# Side-chain swaps on a minibinder for a Nocardia ester cyclase

This site on an ester cyclase from Nocardia posed a problem of mixed chemistry. Aromatic and aliphatic side chains lay among acidic and basic ones, so a binder had to cover greasy surface while accommodating the charges beside it. The starting point was a 79-residue helical minibinder.

Target sequence, possibly one domain of the protein: MTPRGVLTDRAAIRERYVELFDGLTEDKFEVLSRYYGENFFIDESHWYGRATGMFLGIPGGNRPVDFRVLHVCELRDGRMSKEQVWLDTAAIMQQLAPAQ

Starting binder: SMSPEEVLKLFDKTKGNSARAIRELSHLVTGGPFVKLRKMPLKERLKFLKKAKKHVEGDPYLTIAIDVMIEKVERKLKQ

This is the structural model for those sequences.
Amino acid sequence: MTPRGVLTDRAAIRERYVELFDGLTEDKFEVLSRYYGENFFIDESHWYGRATGMFLGIPGGNRPVDFRVLHVCELRDGRMSKEQVWLDTAAIMQQLAPAQ
Amino acid sequence: SMSPEEVLKLFDKTKGNSARAIRELSHLVTGGPFVKLRKMPLKERLKFLKKAKKHVEGDPYLTIAIDVMIEKVERKLKQ
């Protein structure tokens, strides 16, 4: 599992959305802070849901999981030109740790 | 949070030139209000996703996210 950074490769972007949609099922999304500019937005939120599939290389086991997520996105001509997503990976890994 | 139809109306009203409109649509298709999308029947959800894809034409992130979701819905419809 690696920290997320900027993804610009089409295949890499697709792979991340597949992992997200296959691995997690959202129940609630609570906005903590939002900032909008002319050519960017920043969204800090707390995500709540379940790990209904494999996520970050860990079987989710349909376990509840919650974590802070930060989106920092640049816009150009009404489209996202750069998307950065920062997850609280430590919190996710702690909640999805195998029972040993 | 905004309903799927409210998000599209915001996007239409701003002509896609609003950071808020883009954020709301991004959240709708990638995670947030998809609780509301999950409650839509599959055929209705597919119709909505195809409509949303037209609104984001040229966006390399949202187009890919919507295509992945469309593929998942289409697979379920074939089952």

All structures and binding effects here were computed, and would need experiments to confirm them.

## 1. L62A and E71V

In binder helix 5, L62 lay against target M80, and E71 formed a salt bridge with target R14. The pair of swaps sharply diminished predicted binding and was dropped. The variant could not be placed reliably on the target, so its contacts were unknown. Losing either the hydrophobic cover or the charge pair could have been responsible.

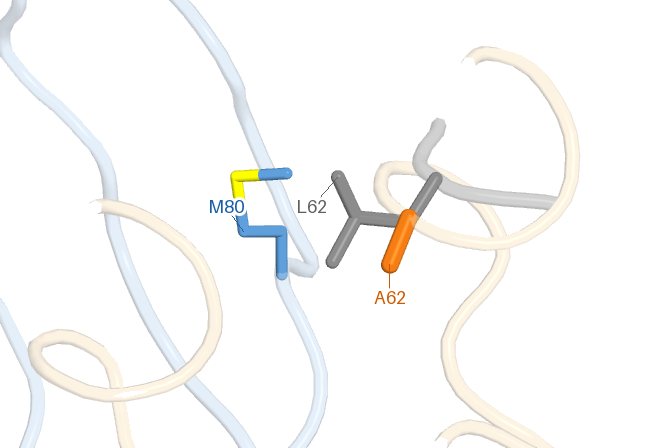
L62A near target M80, with the variant laid onto the earlier pose, the old side chain in gray, the new one in orange and target residues in blue. Only one of the repeated predictions is pictured each time, with dashes for its possible hydrogen bonds; only those that persist from model to model count as bonds in the text.

## 2. P60I

Binder P60, in helix 5, only grazed target M80. After P60I, the binder was predicted to bind about as before, and the starting sequence remained the working design. Isoleucine reached target R10, but that contact apparently added little.

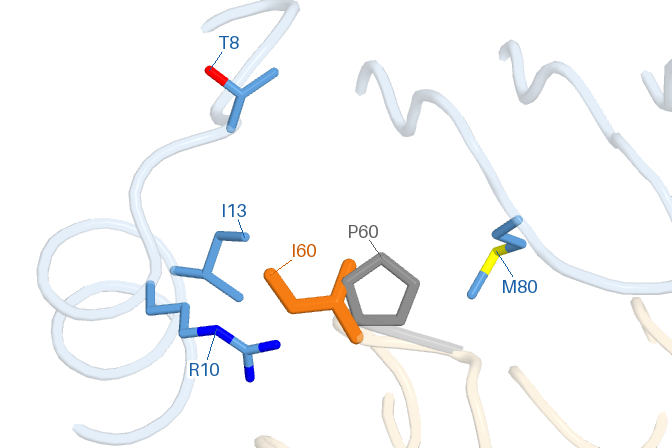
P60I with target T8, R10, I13 and M80.

## 3. P33G and M69L

Binder loop residue P33 brushed target E26, while M69 in helix 5 rested on target F21. Together the swaps were a predicted gain, and both entered the working design. G33 and L69 kept the same partners. Elsewhere, binder G16, I22 and V35 picked up target R79, M80 and E26 respectively, while A19 eased off target Y36 and I22 off target G78. A more flexible loop or a better fit on F21 may have reseated the binder.

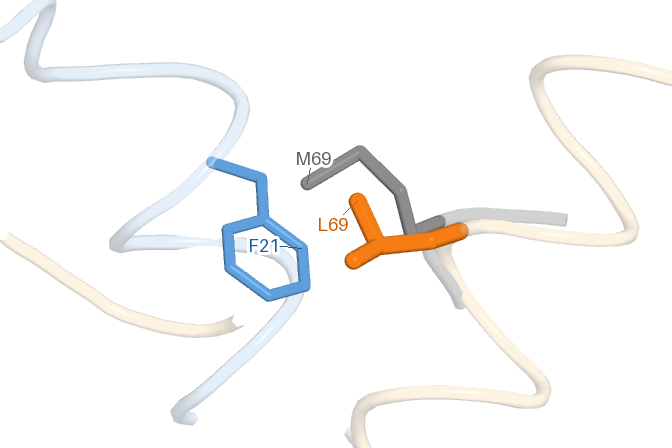
M69L beside target F21.

## 4. R23M and P60I

Binder R23, in helix 2, lay on target Y36 and F41 and paired with D43, but also sat near the like charge of target R34. P60 skimmed target I13 and M80. This set outperformed the working design in the prediction, and both swaps were carried forward.

M23 nestled against target R34, Y36 and F41, I60 met target R10 and I13, and the backbone of binder V35 gained a hydrogen bond to target E26. Since P60I alone had been neutral on the earlier design, R23M was the likelier contributor, perhaps by removing repulsion while still covering the aromatic rings.

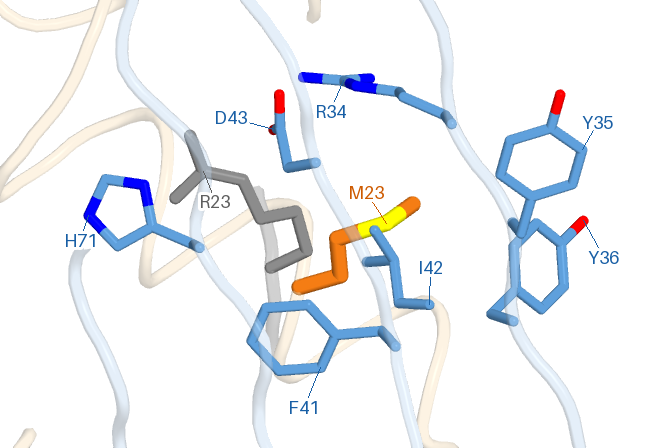
R23M among target R34, Y36, F41, D43 and their neighbours.

## 5. M23Y and G58D

Binder M23 covered target R34, Y36 and F41, and loop residue G58 scarcely reached target R79. Predicted affinity went down, and neither swap was kept. Y23 hydrogen-bonded to target R34 and D43, and D58 formed a salt bridge with target R79. However, binder H27 lost its own bonds to R34 and D43, and V35 its bond to target E26. The new polar contacts may simply have displaced existing ones.

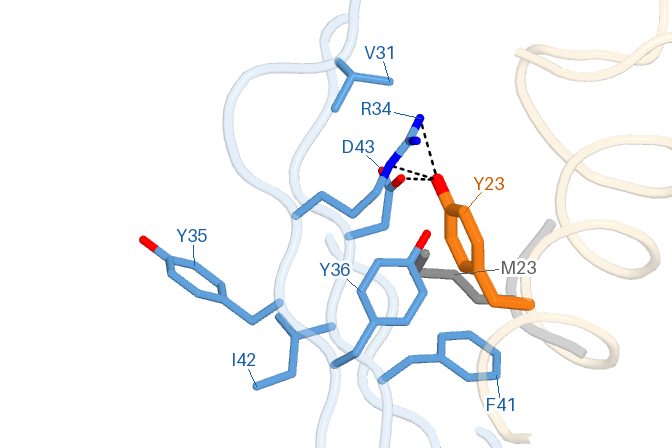
M23Y with target residues including R34, Y36, F41 and D43.

## 6. Y61F and I64T

In helix 5, binder Y61 hydrogen-bonded to the backbone of target L7 and lay against I13 and M80 through E83. Binder I64 touched target R10, I13 and R14. Modelled binding was essentially unaffected, so the working design stood. F61 lost the hydrogen bond but kept the packing, while T64 hydrogen-bonded to target R10 and binder D67 paired with the same arginine. Either the tyrosine hydroxyl mattered little or the new bonds offset its loss.

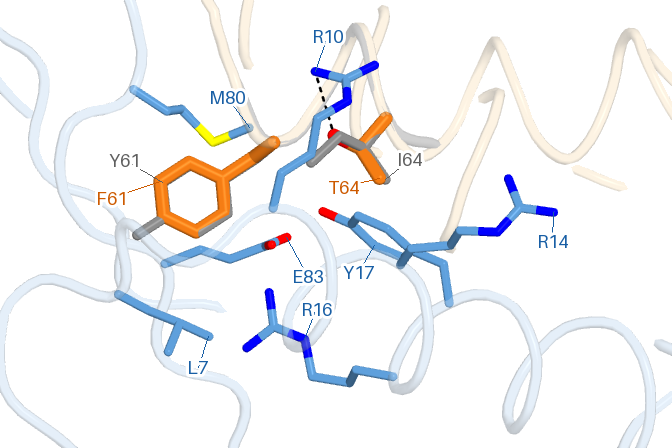
Y61F and I64T with target residues including L7, R10, Y17 and M80.

## 7. E57S and I64L

Binder loop residue E57 bonded to target R79 through its backbone, and I64 rested on target R10, I13 and R14. After these swaps the binder was expected to hold about as tightly, and they were set aside. S57 kept the backbone bond, which needs no particular side chain. L64 traded target R14 for Y17, apparently an even exchange.

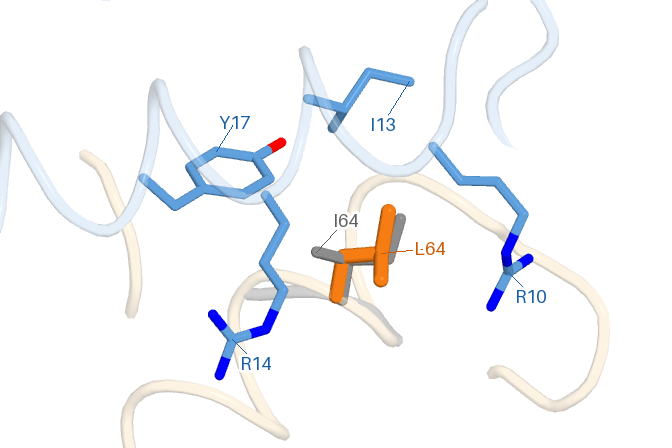
I64L with target R10, I13, R14 and Y17.

## 8. V35T and I64L

Binder V35, in helix 3, touched target E26 and bonded to it through the backbone, while I64 lay on target R10, I13 and R14. The combination was computed to be binding-neutral and was not adopted. T35 added a hydrogen bond to E26, and L64 again shifted toward target Y17. The extra bond may only have repaid the cost of taking polar groups out of water.

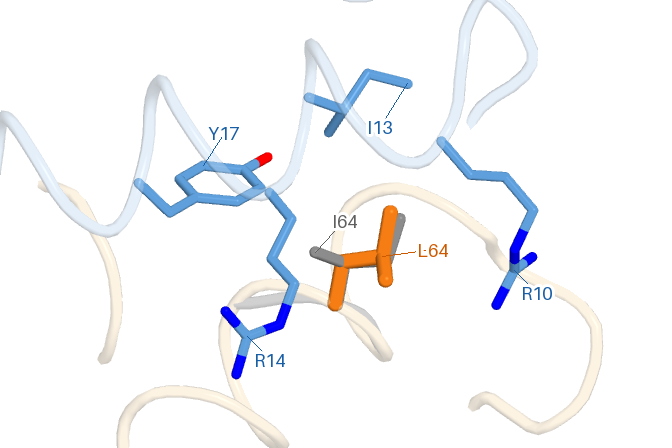
I64L against target R10, I13, R14 and Y17.

## 9. E24Y and A65V

Binder E24, in helix 2, formed a salt bridge with target R34, and A65 in helix 5 sat against target Y17 and F21. The variant fell far below the working design in predicted binding and was discarded. Y24 hardly reached R34, while V65 still touched both rings. The lost charge pair, crowding by the branched valine, or both could explain the drop.

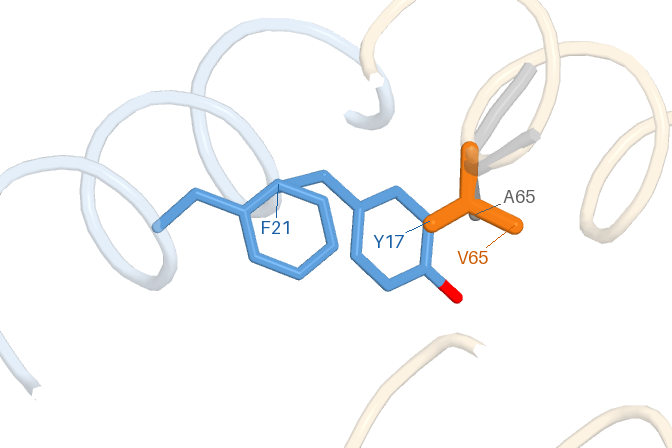
A65V against target Y17 and F21.

## 10. V35F and V68T

Binder V35 touched and backbone-bonded to target E26, and V68 in helix 5 contacted target R14, V18 and F21. Computed affinity declined, leaving the working design unchanged. F35 spread along target E26 through F29 but lost the backbone bond, and binder H27 lost its bonds to target R34 and D43. T68 hydrogen-bonded to R14 but left V18. The bulky ring may have disturbed its neighbours, or threonine may have suited a greasy patch poorly.

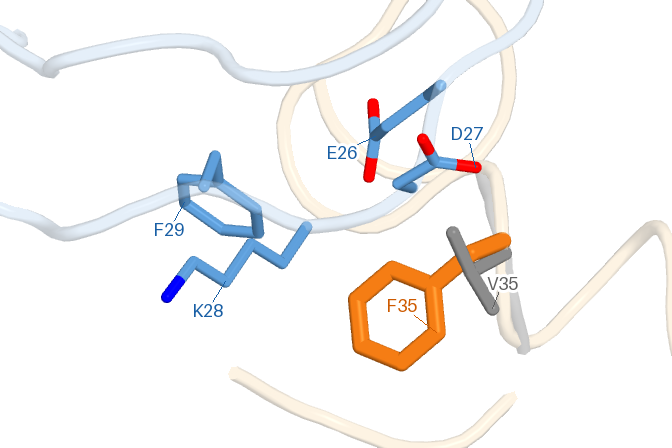
V35F along target E26, D27, K28 and F29.

## 11. E57W and A65T

Binder E57 held target R79 by a backbone bond, and A65 faced target Y17 and F21. These swaps greatly weakened predicted binding and were dropped. W57 kept the bond and also leaned on R79, though binder H55 lost its backbone bond there. T65 touched the same rings as alanine. The H55 bond had also vanished in neutral trial 7, so crowding at position 65, as suspected with valine, seemed more plausible. Tryptophan could not be excluded.

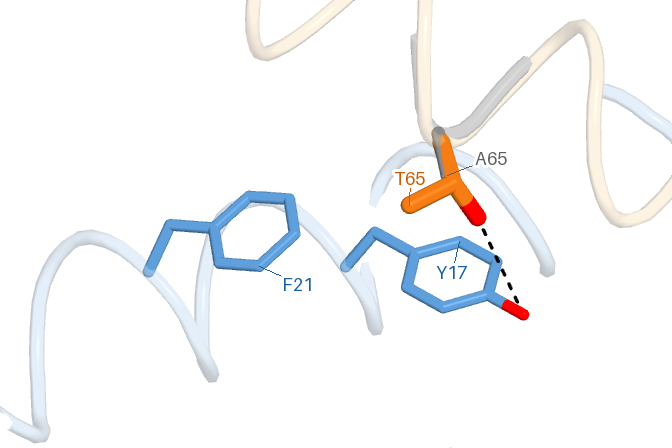
A65T against target Y17 and F21.

## 12. A19V

Binder A19, in helix 2, lay just within reach of target G37, E38, F40, F41 and L75. After A19V, binding was predicted to stay about level, and alanine was retained. Valine made firmer contact with E38, F41 and L75, suggesting spare room but little reward for filling it.

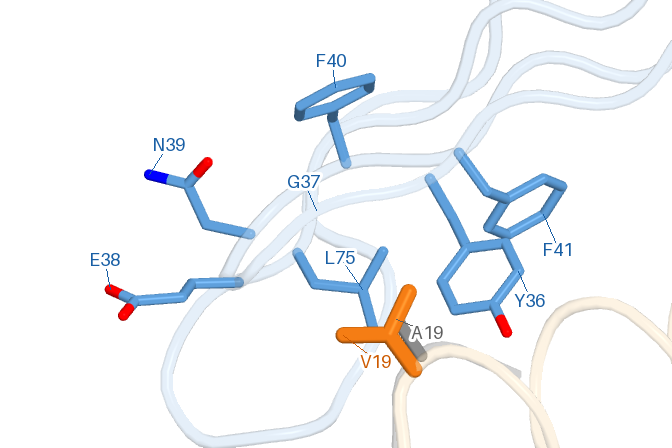
A19V near target Y36 through F41 and L75.

## 13. L69E

Binder L69 rested on the ring of target F21. L69E was a predicted loss for binding, so leucine stayed. Glutamate made only glancing contact with F21, and binder R38 lost its hydrogen bond to the backbone of target E26. A carboxylate probably made a poor partner for an aromatic surface that both methionine and leucine had covered.

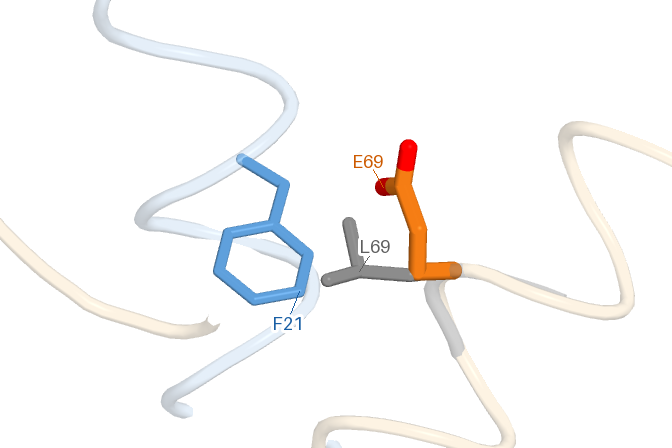
L69E beside target F21.

## 14. M23K and K72M

Binder M23 lay on target R34, Y36 and F41. K72, in helix 5, lay across target F21 and paired with D22. In the prediction this set badly underperformed the working design, and it was not kept. K23 restored a positive charge near R34 and left Y36, while M72 kept F21 but lost the salt bridge. Binder V35 and R38 also lost their bonds to target E26. Both changes in charge plausibly hurt.

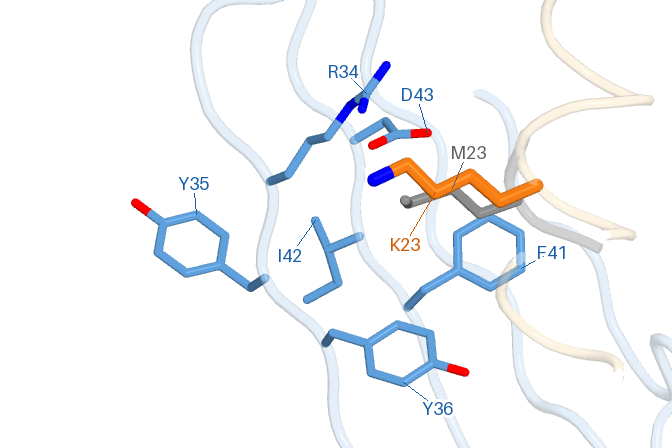
M23K among target R34, Y36, F41, D43 and their neighbours.

## 15. A19K and H27V

In helix 2, binder A19 lightly touched the target around E38, F41 and L75. H27 contacted target F29 and hydrogen-bonded to R34 and D43. Predicted affinity fell steeply, and both swaps were abandoned. K19 bonded to the backbone of target G37 and E38, while V27 merely touched D43. Losing the histidine's bonds was a likely cost, though lysine beside the greasy L75 may have added to it.

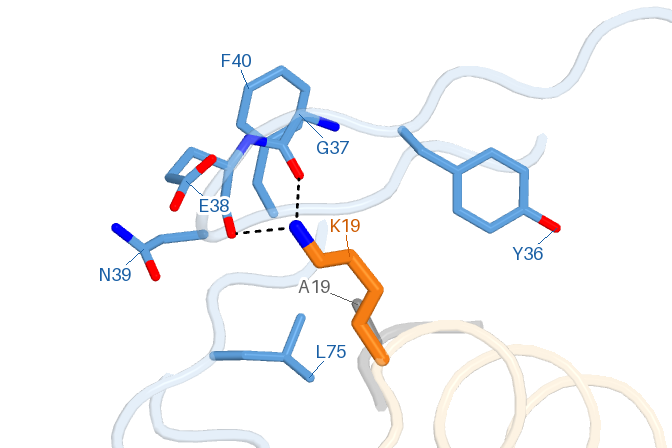
A19K near target Y36 through F40 and L75.

## 16. Y61L

Binder Y61 spanned target I13 and M80 through E83 and bonded to the L7 backbone. Modelled binding was strongly diminished by Y61L, and tyrosine stayed. Leucine kept I13, M80 and K82 but lost L7, S81 and E83. Because phenylalanine had been tolerated in trial 6, the broad aromatic ring appeared to matter more than the hydroxyl.

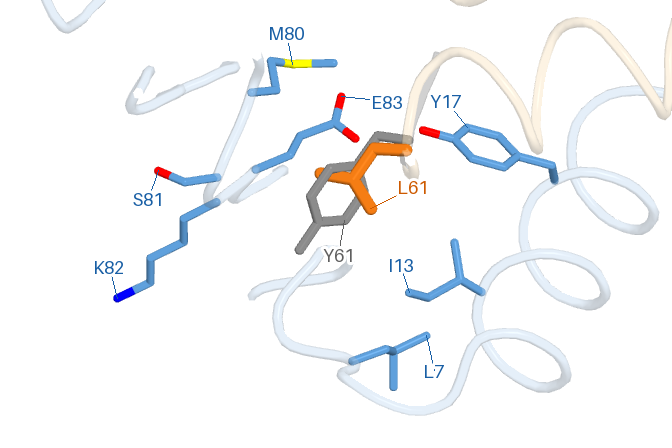
Y61L with target L7, I13, Y17 and M80 through E83.

## 17. A19I and Y61I

Binder A19 skirted target F40, F41 and L75, while Y61 linked target L7 and I13 to the M80 strand. After the swaps the binder was expected to bind more loosely, and neither was adopted. I19 settled against F40, F41 and L75, but I61 lost L7, I13 and S81. The missing ring was again the likely problem, though the contacts did not explain why the drop was smaller than with leucine.

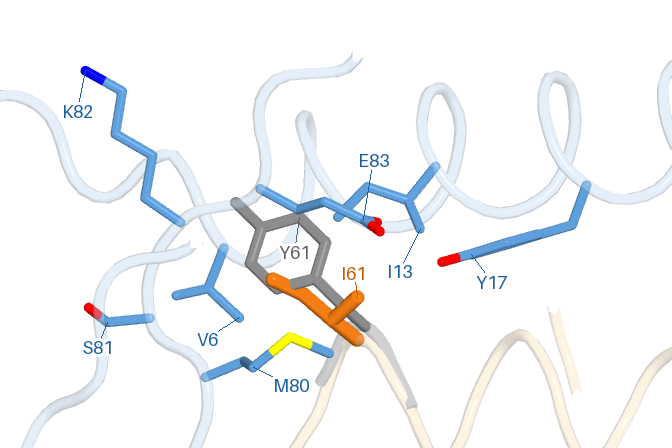
Y61I with target V6, I13, Y17 and M80 through E83.

## 18. E57L and K72L

Binder E57 backbone-bonded to target R79, and K72 touched target F21 while pairing with D22. The pair was a computed loss, and the working design stood. L57 kept its backbone bond, and L72 stayed on F21 without the salt bridge. As in trial 14, hydrophobic contact seemed not to replace the charge pair, although neither trial changed K72 alone.

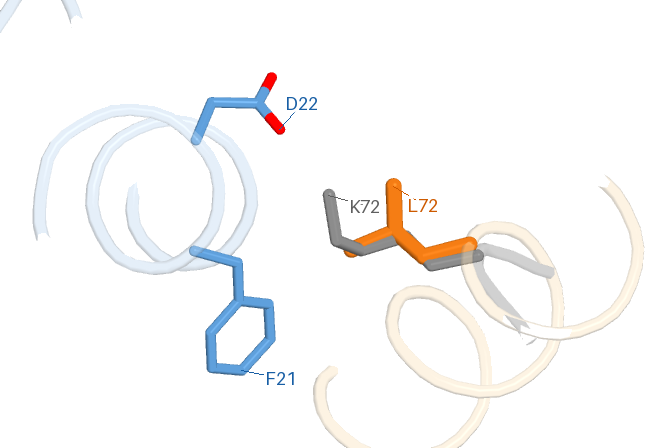
K72L beside target F21 and D22.

## 19. S26H

Binder S26, in helix 2, fell just short of close contact with target F41, M80 and E83. S26H outperformed the working design in predicted binding and was carried forward. Histidine fitted against target F41, H71 and M80 and hydrogen-bonded to E83. Its ring probably filled a gap left by serine while offering a polar partner to the nearby acid.

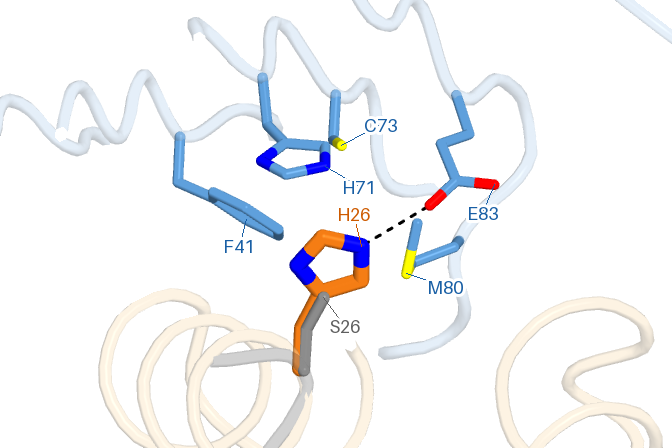
S26H with target F41, H71, C73, M80 and E83.

## The resulting design

The best design carried R23M, S26H, P33G, P60I and M69L. It was predicted to bind far better than the start, with a confidently modelled interface.

Final binder: SMSPEEVLKLFDKTKGNSARAIMELHHLVTGGGFVKLRKMPLKERLKFLKKAKKHVEGDIYLTIAIDVLIEKVERKLKQ

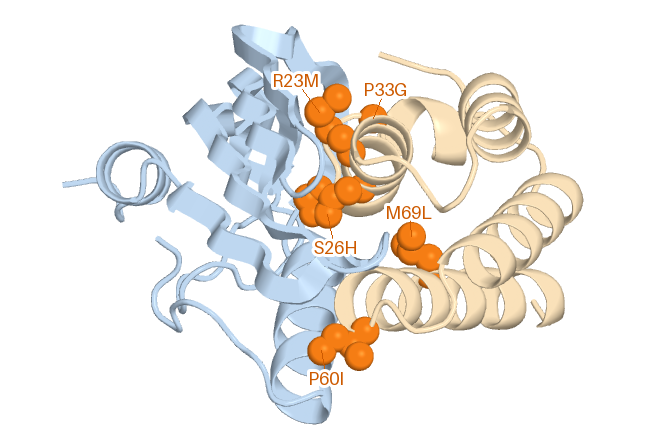
The whole final complex, with the target in pale blue, the binder in pale orange and side chains that differ from the start as orange spheres.

## What this target wants from a binder

Binder helices 2 and 5 carried most of the modelled interface, with helix 3 and the loops adding backbone hydrogen bonds at target E26, R79 and M80. The clearest predictions came from single swaps. They favored an aromatic ring at binder position 61, a hydrophobic side chain at 69 against target F21, and histidine at 26 between target F41, M80 and E83.

Paired swaps gave less certain guidance. They favored methionine at binder position 23, histidine at 27 beside target R34 and D43, a small alanine at 65, and hydrophobic residues at 62 and 68. They also supported keeping the salt bridges from binder E24, E71 and K72 to target R34, R14 and D22 respectively. Binder positions 19, 35, 60 and 64 tolerated modest changes.

The predictions argued against a positive charge at binder position 23, an acid at 69, an aliphatic side chain at 61, branching at 65, and bulky residues that gained contacts at the expense of existing hydrogen bonds.